# Designing a nanobody against a Kribbella universal stress protein

The nanobody covers a mixed surface on its target, a universal stress protein family protein from Kribbella: a helix bearing acidic and hydrophobic side chains, and the largely polar strands beside it. All structures and binding effects described here come from computation, and none has been measured in a laboratory.

Target sequence: MRGNDTKDDQNGWFDVAVLVEREVTGTAARRMVELYQMKSAPLRYNLVRSRLATPETEADQLMQKSLERLESLGVEVTGTVTDQEPIEALADLVGVTSSEEAVVVTDRHRVAEMFRRDLASQARTRLDLPLFHLVNR

Starting nanobody: QVQLQESGGGLVQAGGSLRLSCAASGFKVSFNRMGWYRQAPGKEREFVAWIGVGGRTNYADSVKGRFTISRDNAKNTVYLQMNSLKPEDTAVYYCARLGFPGGDSYDYWGQGTQVTVSS

In silico complex, binder last:
Amino acid sequence: MRGNDTKDDQNGWFDVAVLVEREVTGTAARRMVELYQMKSAPLRYNLVRSRLATPETEADQLMQKSLERLESLGVEVTGTVTDQEPIEALADLVGVTSSEEAVVVTDRHRVAEMFRRDLASQARTRLDLPLFHLVNR
Amino acid sequence: QVQLQESGGGLVQAGGSLRLSCAASGFKVSFNRMGWYRQAPGKEREFVAWIGVGGRTNYADSVKGRFTISRDNAKNTVYLQMNSLKPEDTAVYYCARLGFPGGDSYDYWGQGTQVTVSS
């Protein structure tokens, strides 16, 4: 098996759980990396997106692009697209990855999307860890 | 449940070629850095190659120019094309999901596939 790295291969990482409403744009990716640039540990971003009401192919493509944008900035990434509700998916991700902090990335919203603005607020209510809200431009 | 299944190993003459496959289930290879490692009898497991989410690749010096890592996202499969094989390449080859945060299990390795290169 993996021998020497089994127990300790996660100890040196600063893990961030990222709930992605739709995608992480290039601008949001840069801002996300800048948030933690002063950390001494290597950074890893663990992304989850709920596919709710989105064609499977589109959700996967946007996740792929989001991960590529972050990876190109020199950080480690993982991703998941799930059928779970977004906040439950984020909570599960935090638990599985033992993430230190969370980020919620949303698109800019219009009046018709006011309810979606509450994702970051809902996440803060559900989770007890530092959480940042980034809005794609 | 995450599973990785390697295949394509076998016996081959020096100078020959083999293509290894790694079929993944329970996660998307396109969402992860994926890699190949190998272990010869009596030696420690060593890095061979990885492919990143964006398609960037990296190789151990001992295989650079001879081996090519690639993937097919539609088949959720990672490949290792091995050309100009040498007896020193004889090993069990393992596919791995790299960079994934811990859980109780760190066994994101497959069972391995044997490659034997005769002189």

Numbering runs sequentially along each chain, without an antibody numbering scheme. At the start, the binder's CDR1 loop lies across helix and strand, CDR2 meets the helix around target Glu71, and CDR3 reaches target Arg44 and its neighbours.

## Design 1

Problem: Binder Tyr106, in CDR3, only grazes target Lys7. What happens with arginine in place of Tyr106?

Solution: The replacement is expected to enhance affinity and is carried forward. The binder shifts on the target, but Arg106 makes no steady contact, so the contacts do not explain the gain.

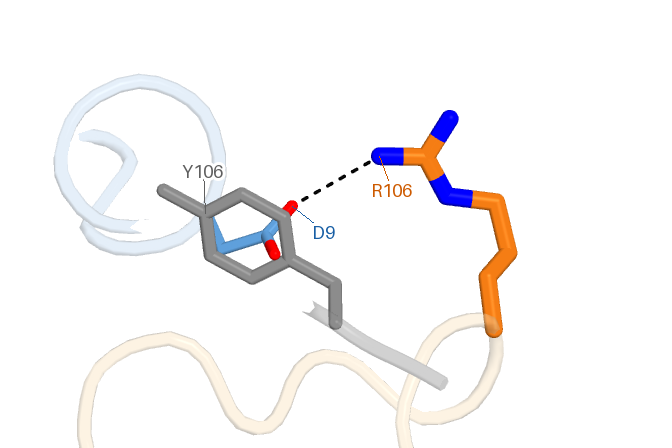
Arginine (orange) in place of binder Tyr106 (gray), with target Asp9 (blue) and the old binder laid onto the new pose. In every panel, a dashed line is a polar contact in that particular model; only those that persist from model to model count as bonds in the text.

## Design 2

Problem: In CDR3, binder Pro101 rests against target Asp15, Arg44, Asn46 and Thr97. How does glutamine in place of Pro101 fare?

Solution: This is a far poorer predicted binder than the best design so far. Gln101 finds no lasting partner, and in the shifted pose binder Phe100 loses its packing against target Val96, while binder Arg106 approaches the like-charged target Arg44. The longer, polar side chain probably fits badly where the compact ring sat.

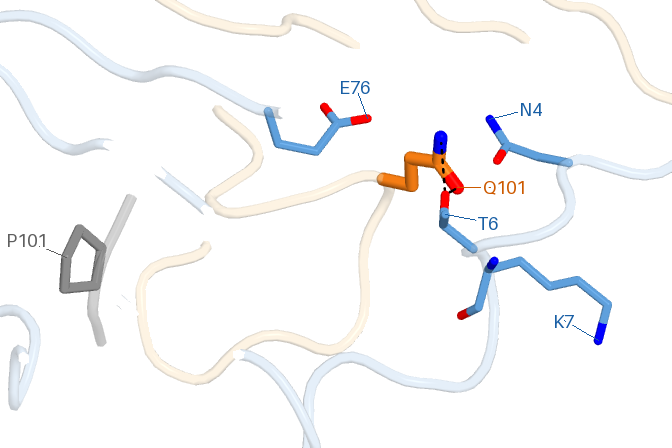
Glutamine in place of binder Pro101, with target Asn4, Thr6, Lys7 and Glu76, and the old binder superposed on the new pose.

## Design 3

Problem: Binder Phe31, in CDR1, nestles among target Asp60, Met63, Gln64, Leu67, Gly79 and Val81, and its backbone hydrogen-bonds to that of Gly79. What follows from glutamate in place of Phe31?

Solution: Predicted affinity falls sharply, and the binder can no longer be placed reliably. Burying a charge in this partly hydrophobic pocket, beside target Asp60, is likely to be costly.

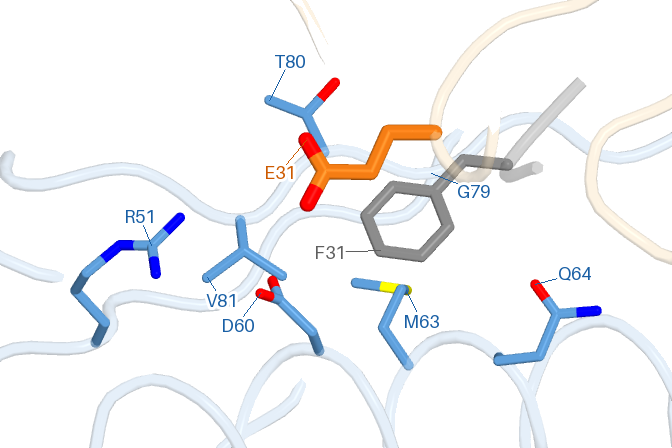
Glutamate in place of binder Phe31, with target Asp60, Met63, Gln64 and Val81.

## Design 4

Problem: The backbone of binder Gly99, in CDR3, hydrogen-bonds to target Arg44. What is the effect of aspartate in place of Gly99?

Solution: It is expected to reduce affinity greatly, and no dependable pose emerges. Although aspartate could in principle pair with arginine, the loop may need glycine's small size or backbone freedom.

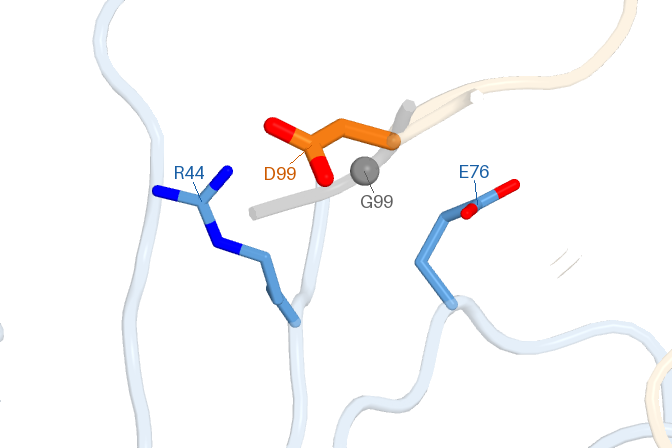
Aspartate in place of binder Gly99, with target Arg44 and Glu76.

## Design 5

Problem: Binder Pro101 sits against target Asp15, Arg44, Asn46 and Thr97. What does tryptophan in place of Pro101 do?

Solution: The result is a much poorer predicted binder. Trp101 holds no steady contact and the binder moves, losing the hydrogen bonds from its Phe31 and Gly99 to target Gly79 and Arg44, and its Phe100 packing against target Thr78. This suggests too little room for a bulky ring.

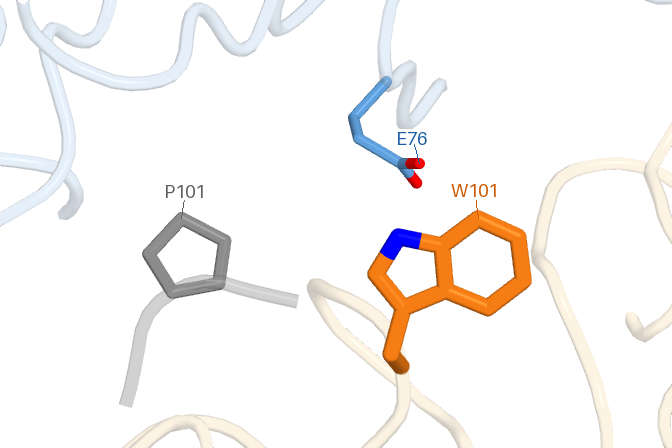
Tryptophan in place of binder Pro101, with target Glu76 and the old binder laid onto the new pose.

## Design 6

Problem: Binder Arg33, in CDR1, forms a salt bridge with target Glu76, while binder Asp104, in CDR3, has no steady partner. What happens with asparagine in place of both?

Solution: Together they are expected to reduce affinity substantially. Asn33 only brushes target Glu71 and Glu76, Asn104 remains unengaged, and binder Val53 stops packing against Glu71. The missing salt bridge is a plausible cause, though neither replacement is tested alone.

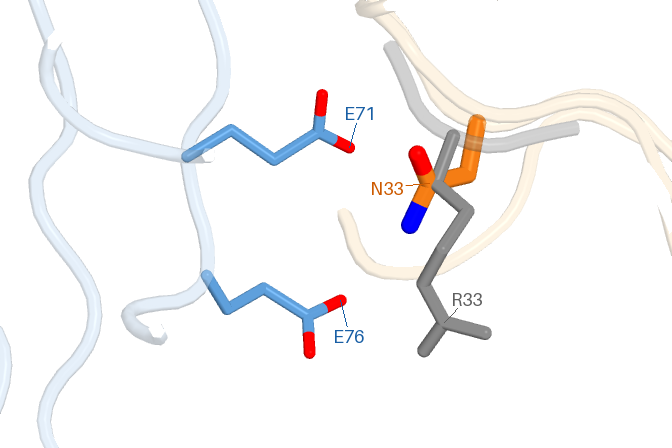
Asparagine in place of binder Arg33, with target Glu71 and Glu76.

## Design 7

Problem: In CDR2, binder Gly52 makes only glancing contact with target Glu71. How does arginine in place of Gly52 compare?

Solution: It gives a better predicted binder, which becomes the best design so far. The pose adjusts, and Arg52 lies against Glu71 and forms a salt bridge with it. A long, positive side chain probably helps by reaching an acidic group that glycine leaves available.

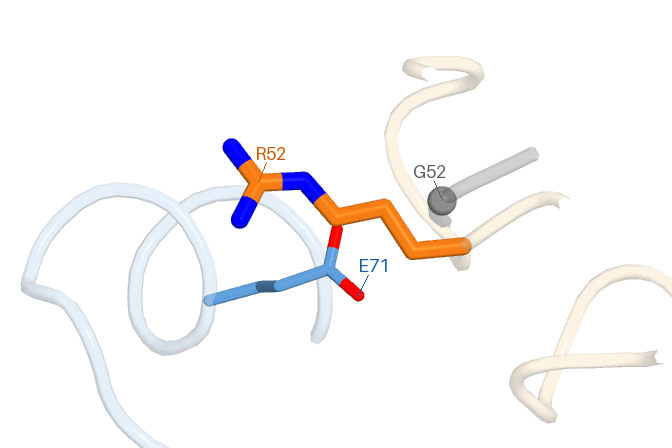
Arginine in place of binder Gly52, with target Glu71.

## Design 8

Problem: Binder Phe31 fills the pocket between helix and strand, and binder Gly99 hydrogen-bonds to target Arg44. What comes of leucine in place of Phe31 with tyrosine in place of Gly99?

Solution: Expected affinity drops steeply, with no trustworthy pose. Leucine may underfill the pocket, tyrosine may crowd the loop, or both may contribute.

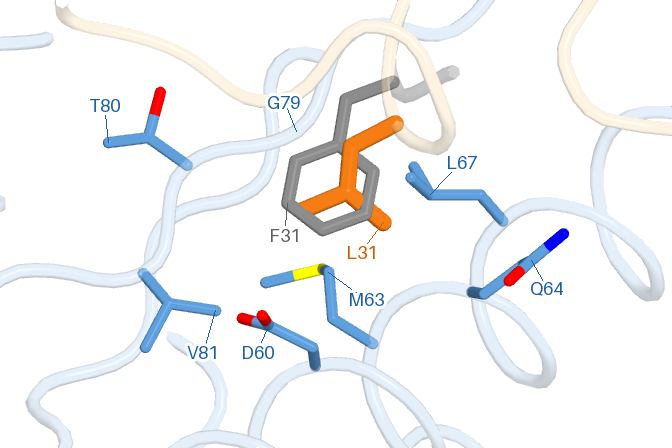
Leucine in place of binder Phe31, with target Met63, Gln64, Leu67 and Val81.

## Design 9

Problem: Binder Arg52 pairs with target Glu71, and binder Pro101 contacts the patch around target Asn46. What happens with lysine in place of Arg52 and glycine in place of Pro101?

Solution: Predicted affinity is essentially unchanged, and neither replacement is kept. In a shifted pose, Lys52 lies against Glu71 without the salt bridge, and Gly101 skims target Val96 and Thr97. The contacts do not explain why these losses are tolerated, but proline appears dispensable in this combination.

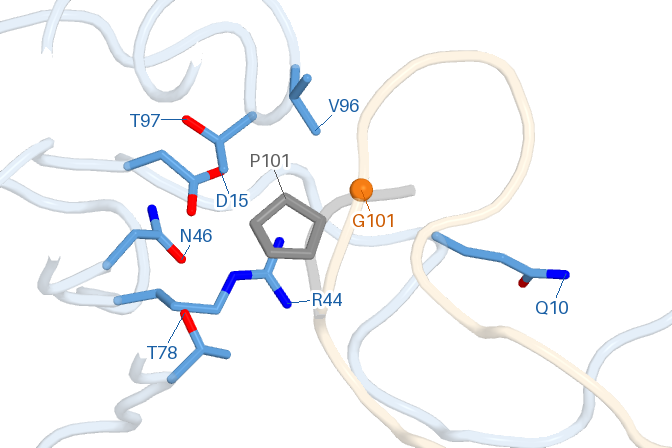
Glycine in place of binder Pro101, with target Asp15, Arg44, Asn46, Val96 and Thr97.

## Design 10

Problem: Binder Asn32, in CDR1, scarcely reaches target Thr78, and the backbone of binder Gly54, in CDR2, hydrogen-bonds to target Glu71. What results from leucine in place of Asn32 and serine in place of Gly54?

Solution: The pair is expected to enhance affinity, and both are carried forward. Leu32 packs against Thr78, while Ser54 keeps the backbone bond and adds a side-chain hydrogen bond to Glu71. As the pose shifts, binder framework residue Tyr37 settles against target Thr6 and hydrogen-bonds to its backbone. Any of these may help, so neither replacement takes sole credit.

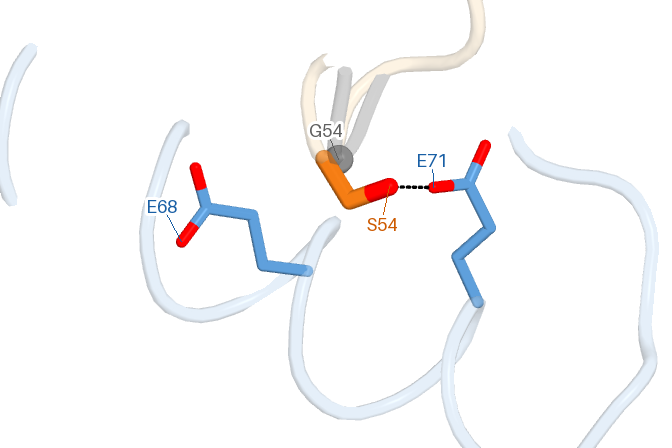
Serine in place of binder Gly54, with target Glu68 and Glu71.

## Design 11

Problem: The contacts of binder Phe31 include target Met63, Leu67 and Val81. How does asparagine in place of Phe31 fare?

Solution: It is a far poorer predicted binder than the best design so far, and its placement is uncertain. A short, polar amide probably cannot supply the ring's hydrophobic packing.

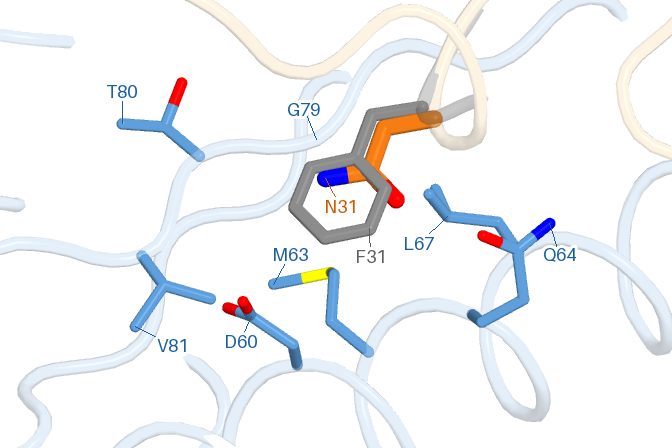
Asparagine in place of binder Phe31, laid onto the earlier design's pose, with target Met63, Leu67 and Val81.

## Design 12

Problem: Binder Phe31 occupies the pocket by target Met63, and binder Pro101 meets the patch around target Asn46. What do methionine in place of Phe31 and alanine in place of Pro101 do?

Solution: A large loss of affinity is predicted. Met31 keeps the backbone bond and some packing but misses target Gln64 and Val81, and Ala101 only grazes the surface around target Thr97. The pose moves, binder Ser30 loses its backbone bond to Gln64, and binder Tyr37 leaves target Thr6. Since glycine is tolerated at binder position 101 in Design 9, methionine is the likelier cause, though it is not isolated.

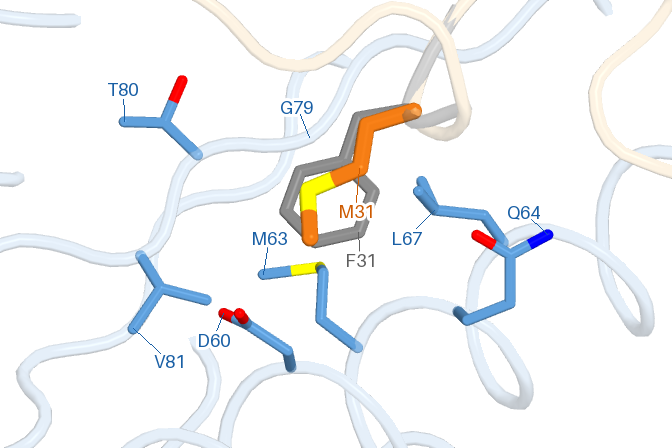
Methionine in place of binder Phe31, with target Asp60, Met63, Gln64, Leu67 and Val81.

## Design 13

Problem: Binder Arg52 both packs against target Glu71 and pairs with its charge. What is the effect of tyrosine in place of Arg52?

Solution: The replacement is expected to reduce affinity. Tyr52 retains the packing but cannot form the salt bridge. In the altered pose, binder Leu98 and Phe100 gain contact with target Glu76 and Thr97 respectively, which apparently fails to offset the lost charge pair and the departure of binder Tyr37 from target Thr6.

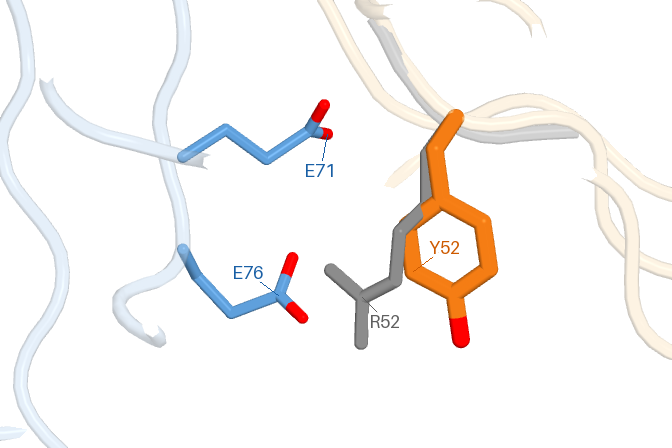
Tyrosine in place of binder Arg52, with target Glu71 and Glu76.

## Design 14

Problem: Binder Arg33 makes a salt bridge with target Glu76. What happens with glutamate in place of Arg33?

Solution: Predicted binding is much weaker. Glu33 finds a salt bridge with target Arg2 but sits close to the negative Glu76. Binder Ser30 loses its backbone bond to target Gln64, and binder Tyr37 its hold on target Thr6. Exchanging attraction for repulsion at Glu76 probably outweighs the new pairing.

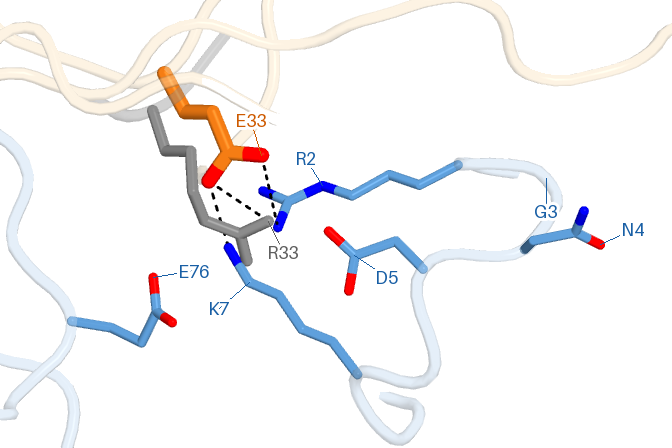
Glutamate in place of binder Arg33, with target Arg2, Asp5, Lys7 and Glu76.

## Design 15

Problem: Binder Arg33 pairs with target Glu76, while binder Asn58, in CDR2, has no lasting contact. How do lysine in place of Arg33 and aspartate in place of Asn58 fare?

Solution: They make a poorer predicted binder. Lys33 preserves the salt bridge, yet the pose shifts and binder Tyr37 parts from target Thr6. Arginine's shape may matter as well as its charge, although Asp58 could also be responsible.

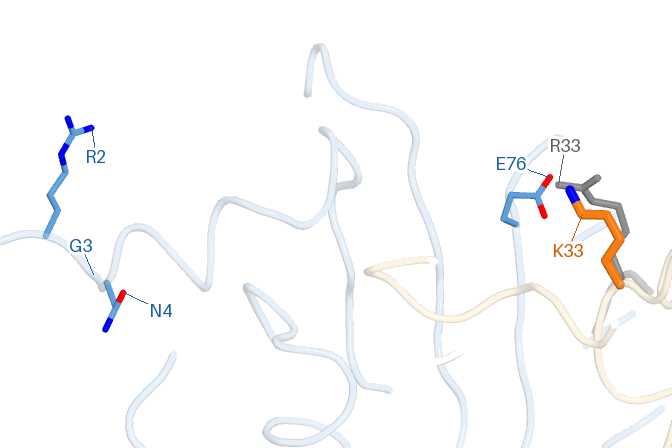
Lysine in place of binder Arg33, with target Arg2, Gly3, Asn4 and Glu76.

## Design 16

Problem: Binder Phe31 touches both target Leu67 on the helix and target Val81 on the strand. What follows from glutamine in place of Phe31?

Solution: It is expected to reduce affinity severely, and no reliable pose is found. Glutamine's extra length over asparagine brings no rescue, consistent with a pocket that prefers a broad, nonpolar ring.

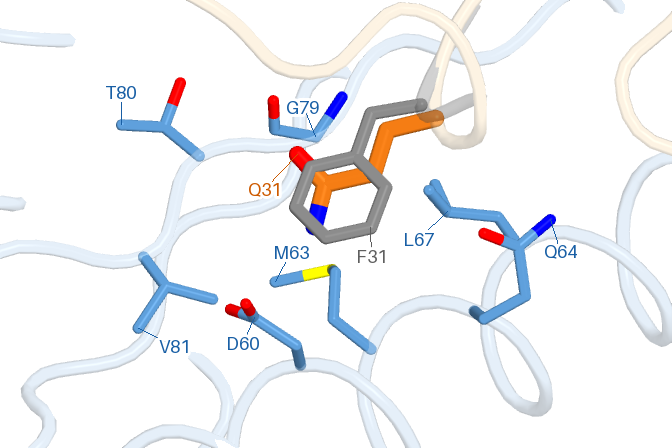
Glutamine in place of binder Phe31, laid onto the earlier design's pose, with target Met63, Gln64, Leu67 and Val81.

## Design 17

Problem: Binder Arg33 pairs with target Glu76, and binder Phe100, in CDR3, leans on target Val96. What results from lysine in place of Arg33 and leucine in place of Phe100?

Solution: Predicted affinity is lower than for the best design so far. Lys33 hardly reaches Glu76, Leu100 only brushes target Arg44 and Thr78, and binder Tyr37 again loses target Thr6. Weaker charge pairing and lost aromatic packing are both plausible causes.

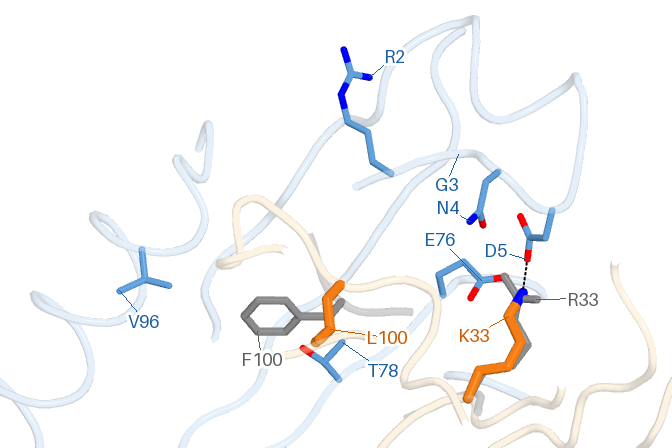
Lysine in place of binder Arg33 and leucine in place of binder Phe100, with target Glu76, Thr78 and Val96.

## Design 18

Problem: Binder Phe31 sits in the pocket bordered by target Asp60, and binder Asn58 has no steady partner. What happens with arginine in place of Phe31 and serine in place of Asn58?

Solution: This is a far poorer predicted binder, with no dependable placement. Ser58 is not tested alone, but the other results at binder position 31 point to arginine, whose charge probably suits the pocket poorly despite the nearby Asp60.

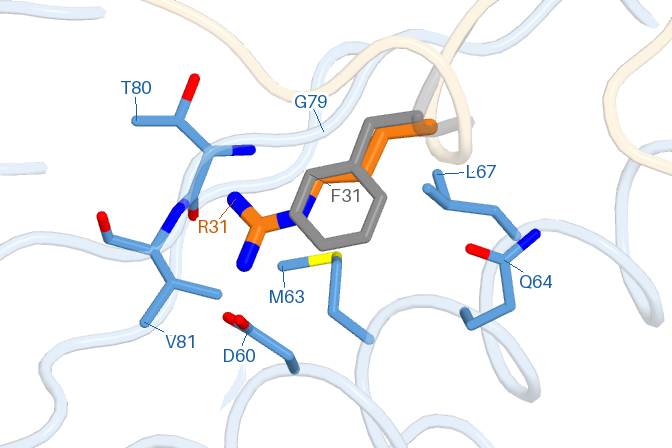
Arginine in place of binder Phe31, laid onto the earlier design's pose, with target Asp60, Met63, Leu67 and Val81.

## What this target wants from a binder

Design 10 is the best overall, a far better predicted binder than the start, with a confidently modelled interface. It carries leucine in place of Asn32, arginine in place of Gly52, serine in place of Gly54 and arginine in place of Tyr106.

Final sequence: QVQLQESGGGLVQAGGSLRLSCAASGFKVSFLRMGWYRQAPGKEREFVAWIRVSGRTNYADSVKGRFTISRDNAKNTVYLQMNSLKPEDTAVYYCARLGFPGGDSRDYWGQGTQVTVSS

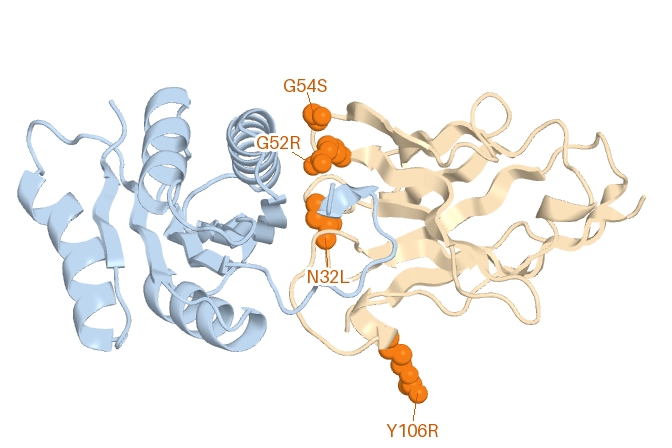
The whole final complex, with the target pale blue, the binder pale orange and the side chains that differ from the start as orange spheres.

In CDR1, the predictions favor phenylalanine at position 31, filling the pocket lined by target Met63, Leu67 and Val81, and arginine at 33, facing target Glu76. Around them, binder Lys28 pairs with target Asp60, binder Ser30 hydrogen-bonds to target Gln64, and binder Leu32 packs against target Thr78.

In CDR2, they favor surrounding target Glu71 with a long, positive side chain at 52, valine packing at 53 and a serine hydroxyl at 54, the last tested only alongside Leu32. Binder Tyr37 and Trp50 extend the interface to the target's N-terminal segment.

In CDR3, they favor keeping Gly99 and Phe100, with a compact residue such as proline at 101. Arginine at 106 is also preferred, for reasons the contacts do not reveal.

The predictions argue against polar or charged side chains at binder position 31, where even leucine and methionine fare badly in the combinations tried. They also disfavor acidic residues at 33 or 99, tyrosine at 52, and long or bulky side chains at 101.